Target sequence, a CBS domain-containing protein from Candidatus Bathyarchaeota: MGIEGREPLDLELTPKMIVREAMSSPVVTAEEESRVVDVARVMEENNVGSIIVVRANGHPVGIVTERDIVIRVVARGAVPADVKAKEVMSSPLTTVDPETSFIDAMSLMNRLNIRRLGVTYRGELVGLVSDRDILRMVPTIIEIVQERSRIMSGGSLTGPSLVGYCDLCGIYSTNLRSVEGEFLCEDCRTEAED

Starting nanobody sequence: EVQLVESGGGVVQPGGSLRLSCAASGFTISTYVLYWYRQAAGIERELIASIFTSGFTLYVDSVKGRFTISRDNSENTMYLQMNSLRAEDTGLYYCAASLKHPSNPNYLDAYDYWGQGTLVTVSS

Computed backbone of the complex, before any changes:
């Protein structure tokens, strides 16, 4: 086996790289019965590209993005004043704990092909985090996400070596390759090909 | 009558500590999200800390590690412990409460209750 245990990356000596450090809070929300025109106004007023949809009691049920409005309302010729948030939202809302690592959050977003996660603590909605929010916080994470996005878009097992974290063991590697849709370090690739 | 009343403000030297209190009357805080705002001279009121009904807390970067928000539902009071105070912490400190978390923290009218403010002055 190559690396003996995980070398501490700078994570232990730097600001915590967990979702609560990158998330937006207070969360910008709209009730599920809100008209899409009002949701769009809230987006503009708060300078955000997505809104968490809640029930009247505050329970989060979904998310509406600018893309959802373009595709599900505008492209279909619907009138935003006549369409409700619940009719165009993506549901259910995928959520994570505030202590979830950037890496785990990015991995989850990639697996589910989503760009945003709700953040809940003891069942209470406390934040919203996007891949872009995480990317802005750490150069190392930015490099890994950019490399993984480029690899996933390419779908190639034969590309050049890449820099990032191994999907299997989690160790930082400068020699990642895509194997069956996962990015593996040299050691994990060698064992898998045995 | 429904009120939030801040207390504990005063004059302190840099590096000193203060503990602010926000006492509620006329309602119970247990189901409310609670907030501390700060207003320095010539600047708009800014959110600096929040404490959710679950006990989850949030802080702006400028106060992280120095300020601690807490709530005591049995005393119907919220607190802000301020340590390692700096000159730039000088300002009027307000507490606020809201049953539903406002979608825009700059819309101060969206909050259910506000205190009157307590002045904190950090100077030698």
């Amino acid at each position: 086996m190559g690396i003996e245990g995980r070398e501490p990356l700078d994570l232990e000596l730097t600001p915590k790289m967990i979702v609560r450090e990158a998330m937006s809070s207070p969360v910008v929300t709209a009730e599920e019965e809100s008209r899409v025109v009002d949701v769009a106004r809230v987006m503009e007023e708060n300078n955000v590209g997505s809104i968490i949809v809640v029930r009247a009691n505050g329970h989060p049920v979904g998310i509406v993005t600018e893309r959802d409005i373009v595709i599900r309302v505008v492209a279909r010729g619907a009138v935003p004043a006549d369409v409700k948030a619940k009719e165009v939202m993506s549901s259910p809302l995928t959520t994570v704990d505030p202590e979830t690592s950037f890496i785990d959050a990015m991995s989850l977003m990639n697996r589910l092909n989503i760009r945003r996660l709700g953040v809940t603590y003891r069942g209470e909605l406390v934040g919203l985090v996007s891949d872009r929010d995480i990317l802005r916080m750490v150069p190392t994470i930015i490099e890994i996400v950019q490399e993984r996005s480029r690899i996933m878009s390419g779908g190639s097992l034969t590309g050049p070596s890449l820099v990032g974290y191994c999907d299997l063991c989690g160790i930082y590697s400068t020699n990642l390759r895509s194997v069956e849709g996962e990015f593996l370090c040299e050691d994990c690739r060698t064992e898998a090909e045995d | 009558e429904v009120q939030l009343v801040e207390s504990g403000g005063g004059v302190v030297q840099p590096g000193g500590s203060l503990r602010l209190s926000c006492a509620a009357s006329g309602f119970t805080i247990s189901t409310y999200v609670l907030y501390w705002y700060r207003q320095a001279a010539g600047i708009e009121r800014e959110l600096i800390a929040s404490i959710f009904t679950s006990g989850f807390t949030l802080y702006v970067d400028s106060v992280k590690g120095r300020f601690t928000i807490s709530r005591d539902n049995s005393e119907n009071t919220m607190y802000l412990q301020m340590n390692s105070l700096r000159a730039e912490d000088t300002g009027l400190y307000y507490c606020a409460a809201s049953l539903k978390h406002p979608s825009n923290p700059n819309y101060l009218d969206a909050y259910d209750y506000w205190g009157q403010g307590t002045l904190v002055t950090v100077s030698s």

The site combined nonpolar and charged surfaces. The binder's CDR2 loop lay against target M23, P98, Y121 and V126 and hydrogen-bonded to R20, R122 and E124. CDR3 reached target P26, V28 and E31, while framework K64 formed a salt bridge with target E21. Numbering runs sequentially along each chain and follows no antibody scheme. All structures and binding outcomes here were computed, not measured.

## Round 1

T to N at position 53 came with S to D at position 103. T53 had hydrogen-bonded to target E124, and S103 had rested against target V28. The variant ranked far worse than the start and could not be placed reliably, leaving the cause unclear.

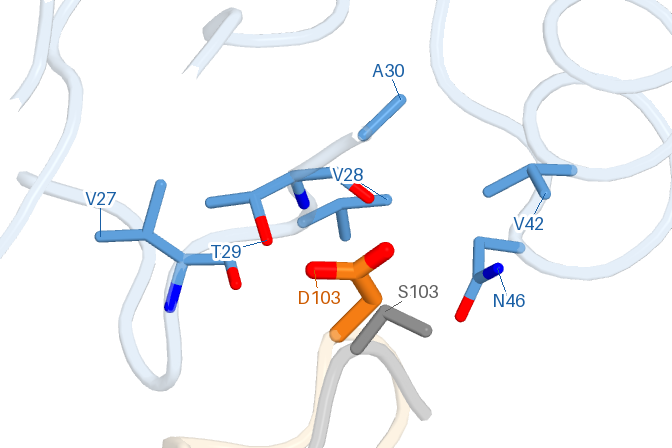
S to D at position 103, overlaid on the earlier pose near target V28 and T29, with the old side chain gray, the new orange and the target blue. Only one of the repeated predictions is pictured each time, with dashes for its possible hydrogen bonds; the discussion ignores those that don't recur across predictions.

## Round 2

L to F at position 58 changed a residue that had only grazed target M23 and S25. This was a far better predicted binder and became the best design so far. F58 lay against both residues, suggesting that its broad ring covered surface that leucine hardly reached. Binder H101 also gained contact with target V27 and a hydrogen bond to the L125 backbone.

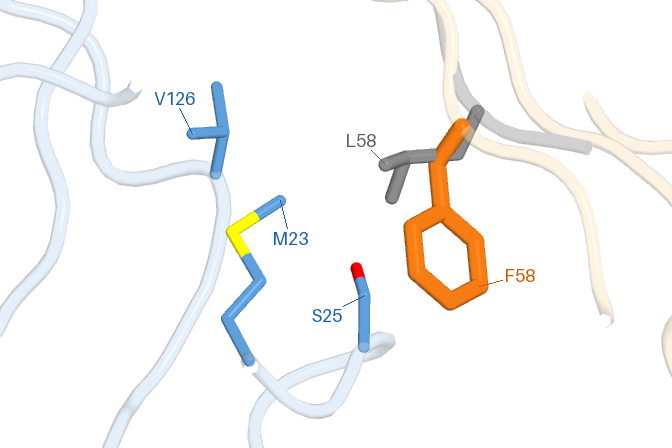
L to F at position 58, beside target M23, S25 and V126.

## Round 3

With F58 carried forward, N to F at position 106 replaced an amide that had hydrogen-bonded to target N46 and the E45 backbone. The design ranked far worse. Its placement was uncertain, plausibly because a phenyl ring cannot supply those bonds.

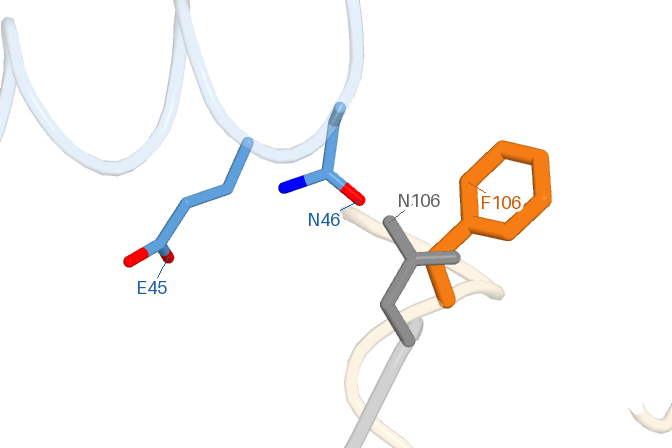
N to F at position 106, overlaid on the earlier pose near target E45 and N46.

## Round 4

The edits were F to Y at position 52, H to F at 101, S to D at 103 and N to H at 104. On the target, F52 had touched E124 and V126, H101 had met V27 and L125, S103 had skimmed V28, T29 and V42, and N104 had hydrogen-bonded to E45 and N46. The set was expected to reduce affinity greatly. No dependable structure emerged, and no single edit could be blamed.

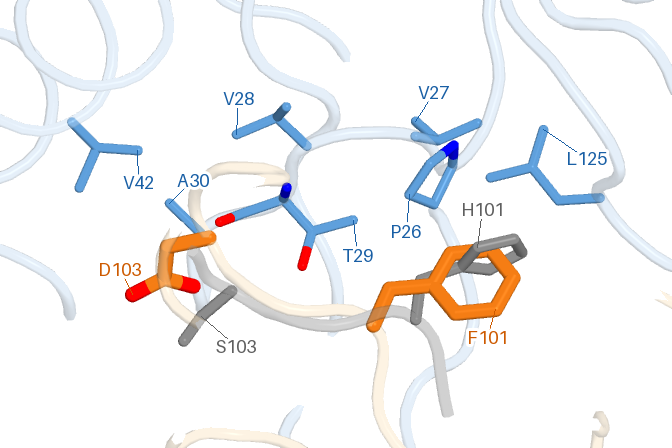
H to F at position 101 and S to D at 103, overlaid on the earlier pose near target V27, V28 and L125.

## Round 5

This round combined F to N at position 58, H to P at 101, P to V at 105 and Y to N at 107. The old residues had touched, respectively, target M23 and S25; V27 and L125; P26, V28 and N46; and E45. The result was a poorer predicted binder. N58 made only glancing contact, V105 kept just target P26, and P101 and N107 had no lasting partners. The combined loss of contact probably mattered.

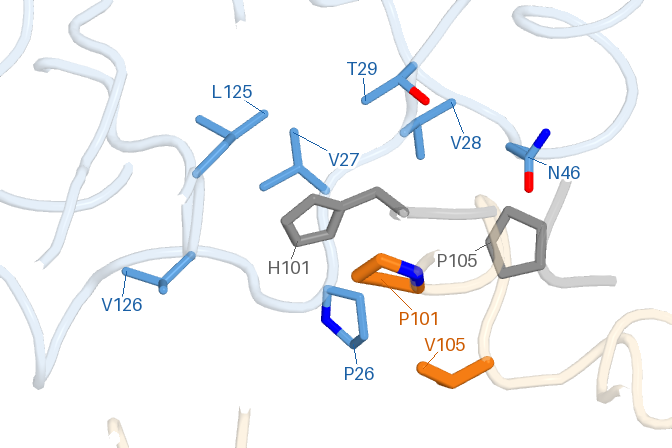
H to P at position 101 and P to V at 105, near target P26, V27 and L125.

## Round 6

S to K at position 103 altered the serine lying lightly against target V28, T29 and V42. It ranked far worse, with no trustworthy binding arrangement. Both designs carrying aspartate here had also fared badly, so the spot may suit a small, uncharged residue.

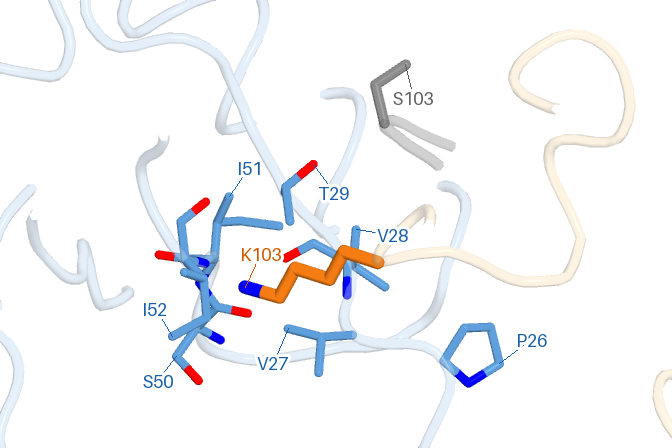
S to K at position 103, overlaid on the earlier pose near target V27, V28 and T29.

## Round 7

F to Y at position 52 joined S to A at 54, T to A at 57 and N to R at 106. F52 had touched target E124 and V126, while hydrogen bonds had linked S54 to target E124, T57 to R20, and N106 to E45 and N46. This was a far poorer predicted binder. Y52 kept its neighbors, but those bonds vanished, the binder shifted, and its K64 salt bridge broke. The damage appeared to extend across the interface.

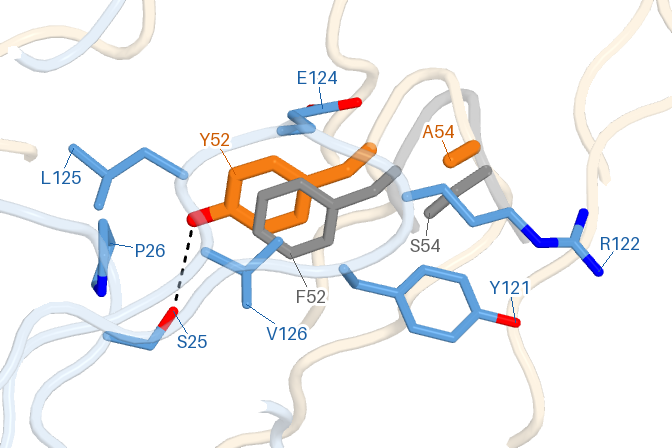
S to A at position 54 and F to Y at 52, near target Y121, E124 and V126.

## Round 8

N to S at position 104 accompanied Y to L at 107. Both old residues had hydrogen-bonded to target E45, and N104 also to N46. The pair ranked far worse and left the pose unresolved. Serine may have been too short to keep those bonds, and leucine's side chain cannot form any.

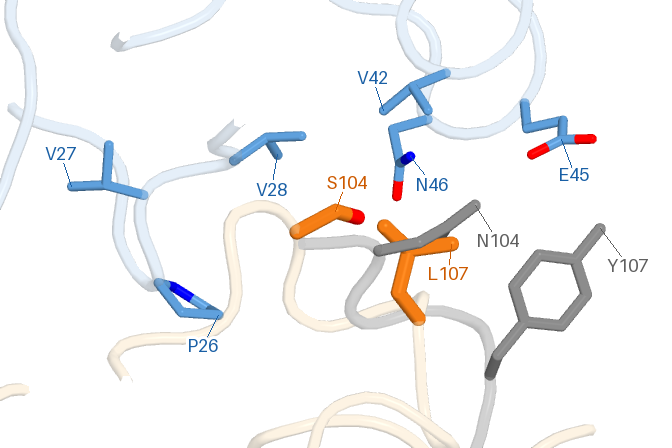
N to S at position 104 and Y to L at 107, overlaid on the earlier pose near target E45 and N46.

## Round 9

V to Y at position 33 enlarged a CDR1 residue that had brushed target E124. The edit was expected to reduce affinity sharply. Y33 gained a hydrogen bond to E124, but binder T53 lost its backbone bond to that glutamate, and some CDR3 contacts changed. The bulky ring may have disturbed its neighbors more than its new bond could repay.

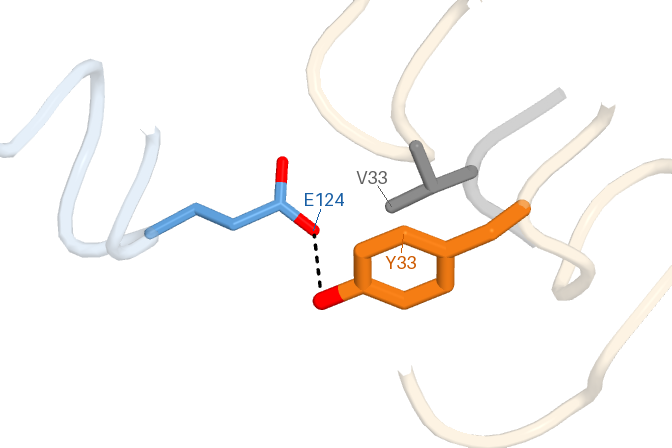
V to Y at position 33, beside target E124.

## Round 10

V to Y at position 33, near target E124, was paired with N to S at 104, which had bonded to target E45 and N46. The variant ranked far worse and had no reliable placement. Since Y33 was harmful alone, the effect of S104 remained unknown.

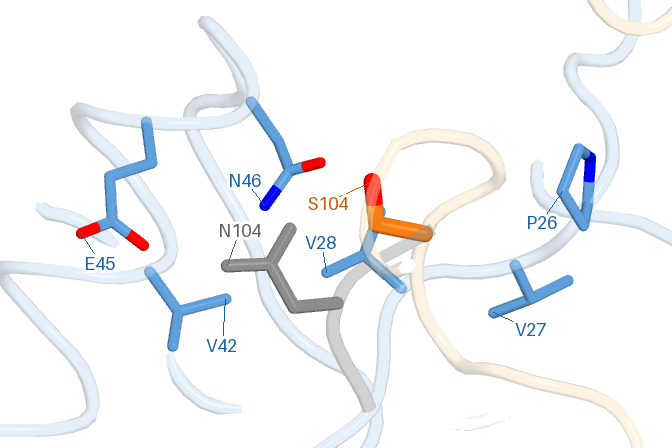
N to S at position 104, overlaid on the earlier pose near target E45 and N46.

## Round 11

F to Q at position 56 replaced a ring nestled among target R20, M23, P98, Y121 and V126. This gave a far poorer predicted binder, without a settled pose. A flexible, polar glutamine probably could not fill that largely nonpolar pocket as the ring had.

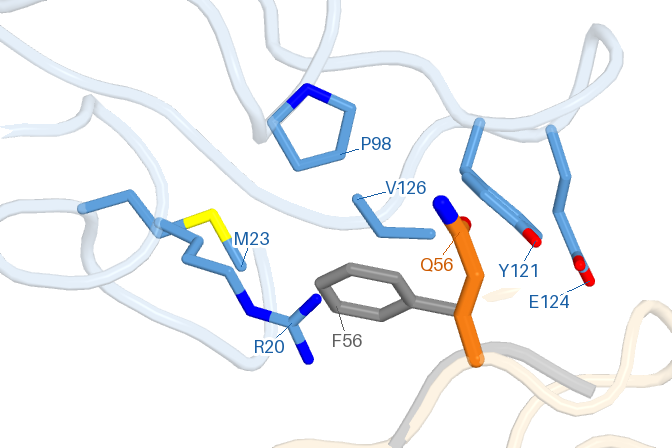
F to Q at position 56, overlaid on the earlier pose among target M23, P98, Y121 and V126.

## Round 12

F to V at position 56, in the same pocket, came with K to Y at 100, where lysine had formed a salt bridge with target E31. The design ranked far worse. Its contacts could not be determined, though an underfilled pocket and a lost charge pair were both plausible causes.

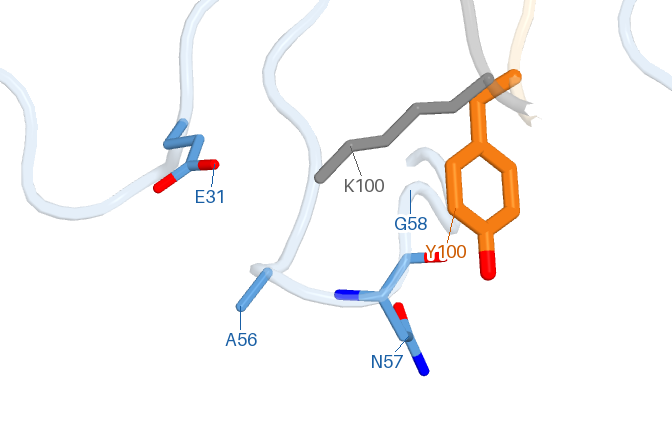
K to Y at position 100, overlaid on the earlier pose near target E31, A56 and G58.

## Round 13

K to N at position 100 came alone. Besides pairing with target E31, the lysine had touched G58 and bonded to the A56 backbone. The edit was expected to reduce affinity greatly. N100 held no stable contact, and binder N106 and Y107 lost their bonds to target E45. Lysine's reach and charge probably both counted.

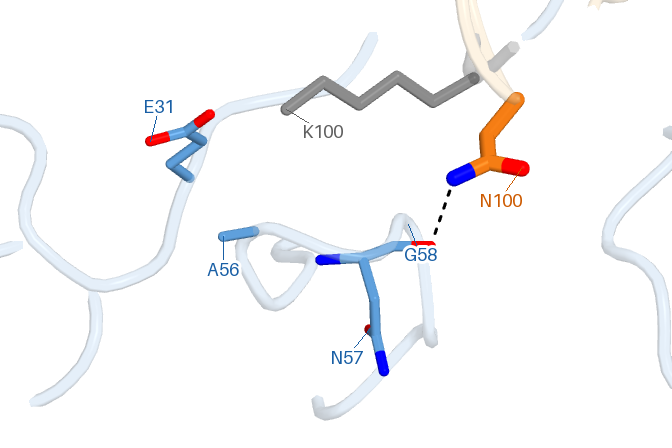
K to N at position 100, near target E31, A56 and G58.

## Round 14

H to Q at position 101 exchanged a ring that had rested on target V27 and L125 and bonded to the L125 backbone. It ranked about the same and was not kept. Q101 preserved the hydrogen bond without the packing, suggesting that the ring itself was dispensable.

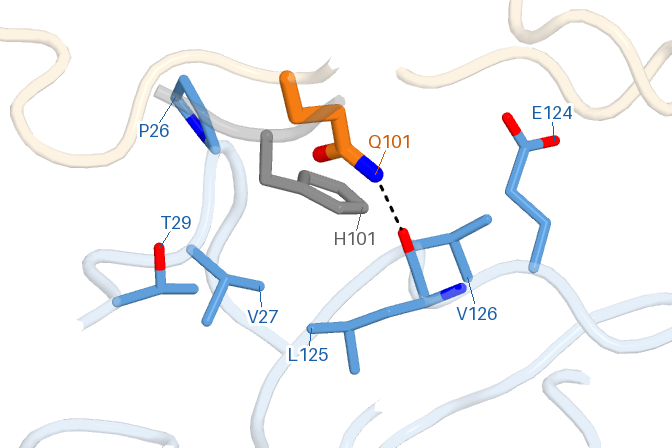
H to Q at position 101, near target V27 and L125.

## Round 15

T to R at position 53 and S to A at 54 replaced two hydroxyl groups that had bonded to target E124. The pair ranked better and joined F58 in the best design so far. R53 kept a backbone bond to E124 and added a salt bridge, while A54 still touched target Y121 and R122. The charge pair may have outweighed the lost hydrogen bonds, although neither edit was tried alone.

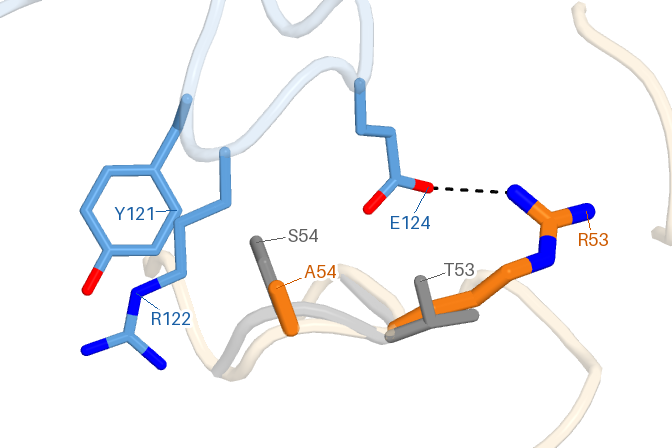
T to R at position 53 and S to A at 54, beside target Y121, R122 and E124.

## Round 16

F to L at position 52 came with P to W at 102. F52 had lain against target E124 and V126, and P102 had skirted target P26 through T29. The variant was a far poorer predicted binder and could not be positioned with confidence. Leucine may have covered too little, or tryptophan may have crowded the loop.

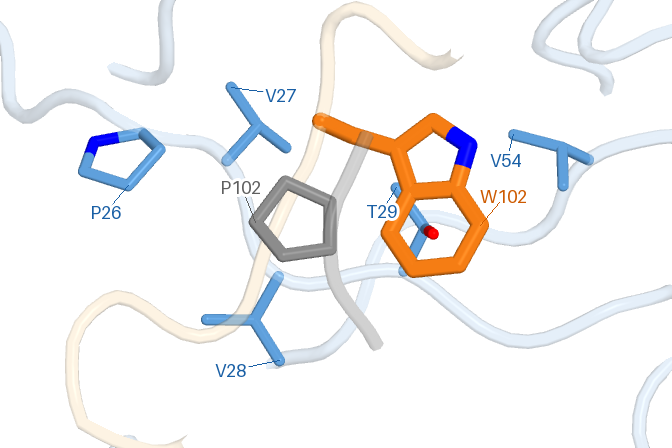
P to W at position 102, overlaid on the earlier pose near target P26 through T29.

## Round 17

The edits were V to I at position 33, H to N at 101, P to I at 105 and Y to N at 107. On the target, V33 had grazed E124, H101 had met T29 and L125, P105 had covered P26, V28 and N46, and Y107 had touched E45. The set was expected to enhance affinity and was kept.

N101 retained the bond to the target L125 backbone and touched V27, and the backbones of binder N101 and P102 bonded to target T29. I105 kept proline's neighbors and added a backbone bond to target N46. I33 still made little contact, and N107 made none consistently. A better-seated CDR3 was a plausible explanation, but no edit could take individual credit.

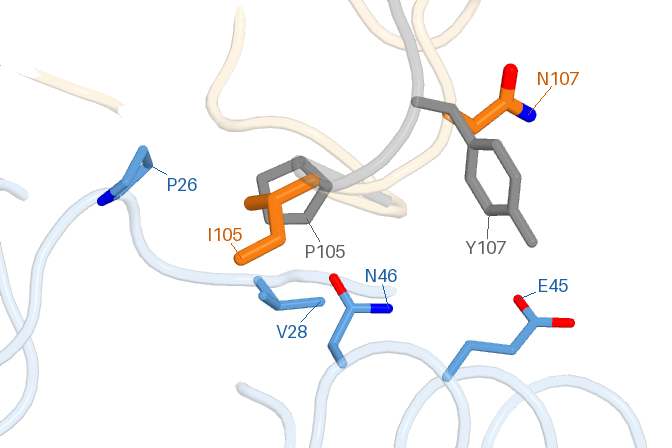
P to I at position 105 and Y to N at 107, near target P26, V28, E45 and N46.

## What the predictions favored

The round 17 design was the best overall and ranked far better than the start. It carried I33, R53, A54, F58, N101, I105 and N107.

Final sequence: EVQLVESGGGVVQPGGSLRLSCAASGFTISTYILYWYRQAAGIERELIASIFRAGFTFYVDSVKGRFTISRDNSENTMYLQMNSLRAEDTGLYYCAASLKNPSNINNLDAYDYWGQGTLVTVSS

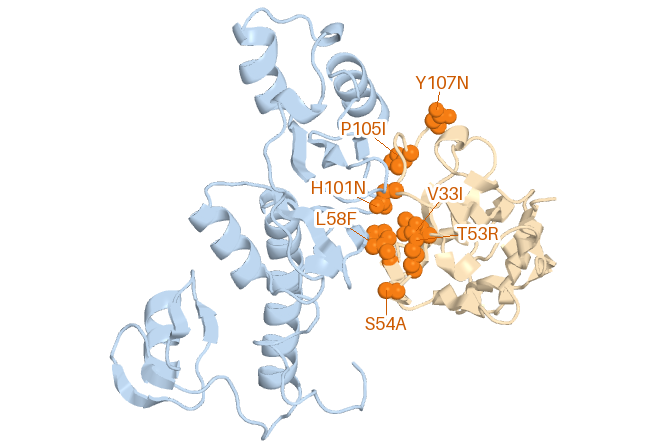
The whole final complex, with the target pale blue, the binder pale orange and side chains that differ from the start as orange spheres.

In CDR2, the predictions favored aromatic rings on the surface around target M23: F56 in the pocket and F58 alongside. They also favored a positive R53 facing target E124, together with a small A54. F52 was retained, though its replacements were only tried in combinations.

In CDR3, they favored a long, positive K100 facing target E31, a hydrogen-bonding side chain at 101 for the L125 backbone, and a small, neutral residue at 103. The best design had asparagines at 104 and 106 toward target E45 and N46, and a nonpolar residue at 105 over P26 and V28. It needed no ring at 101 or 107.

The clearest things to avoid were tyrosine at 33, a polar replacement such as glutamine at 56, loss of lysine at 100, lysine at 103 and phenylalanine at 106. Each alone made a far poorer predicted binder.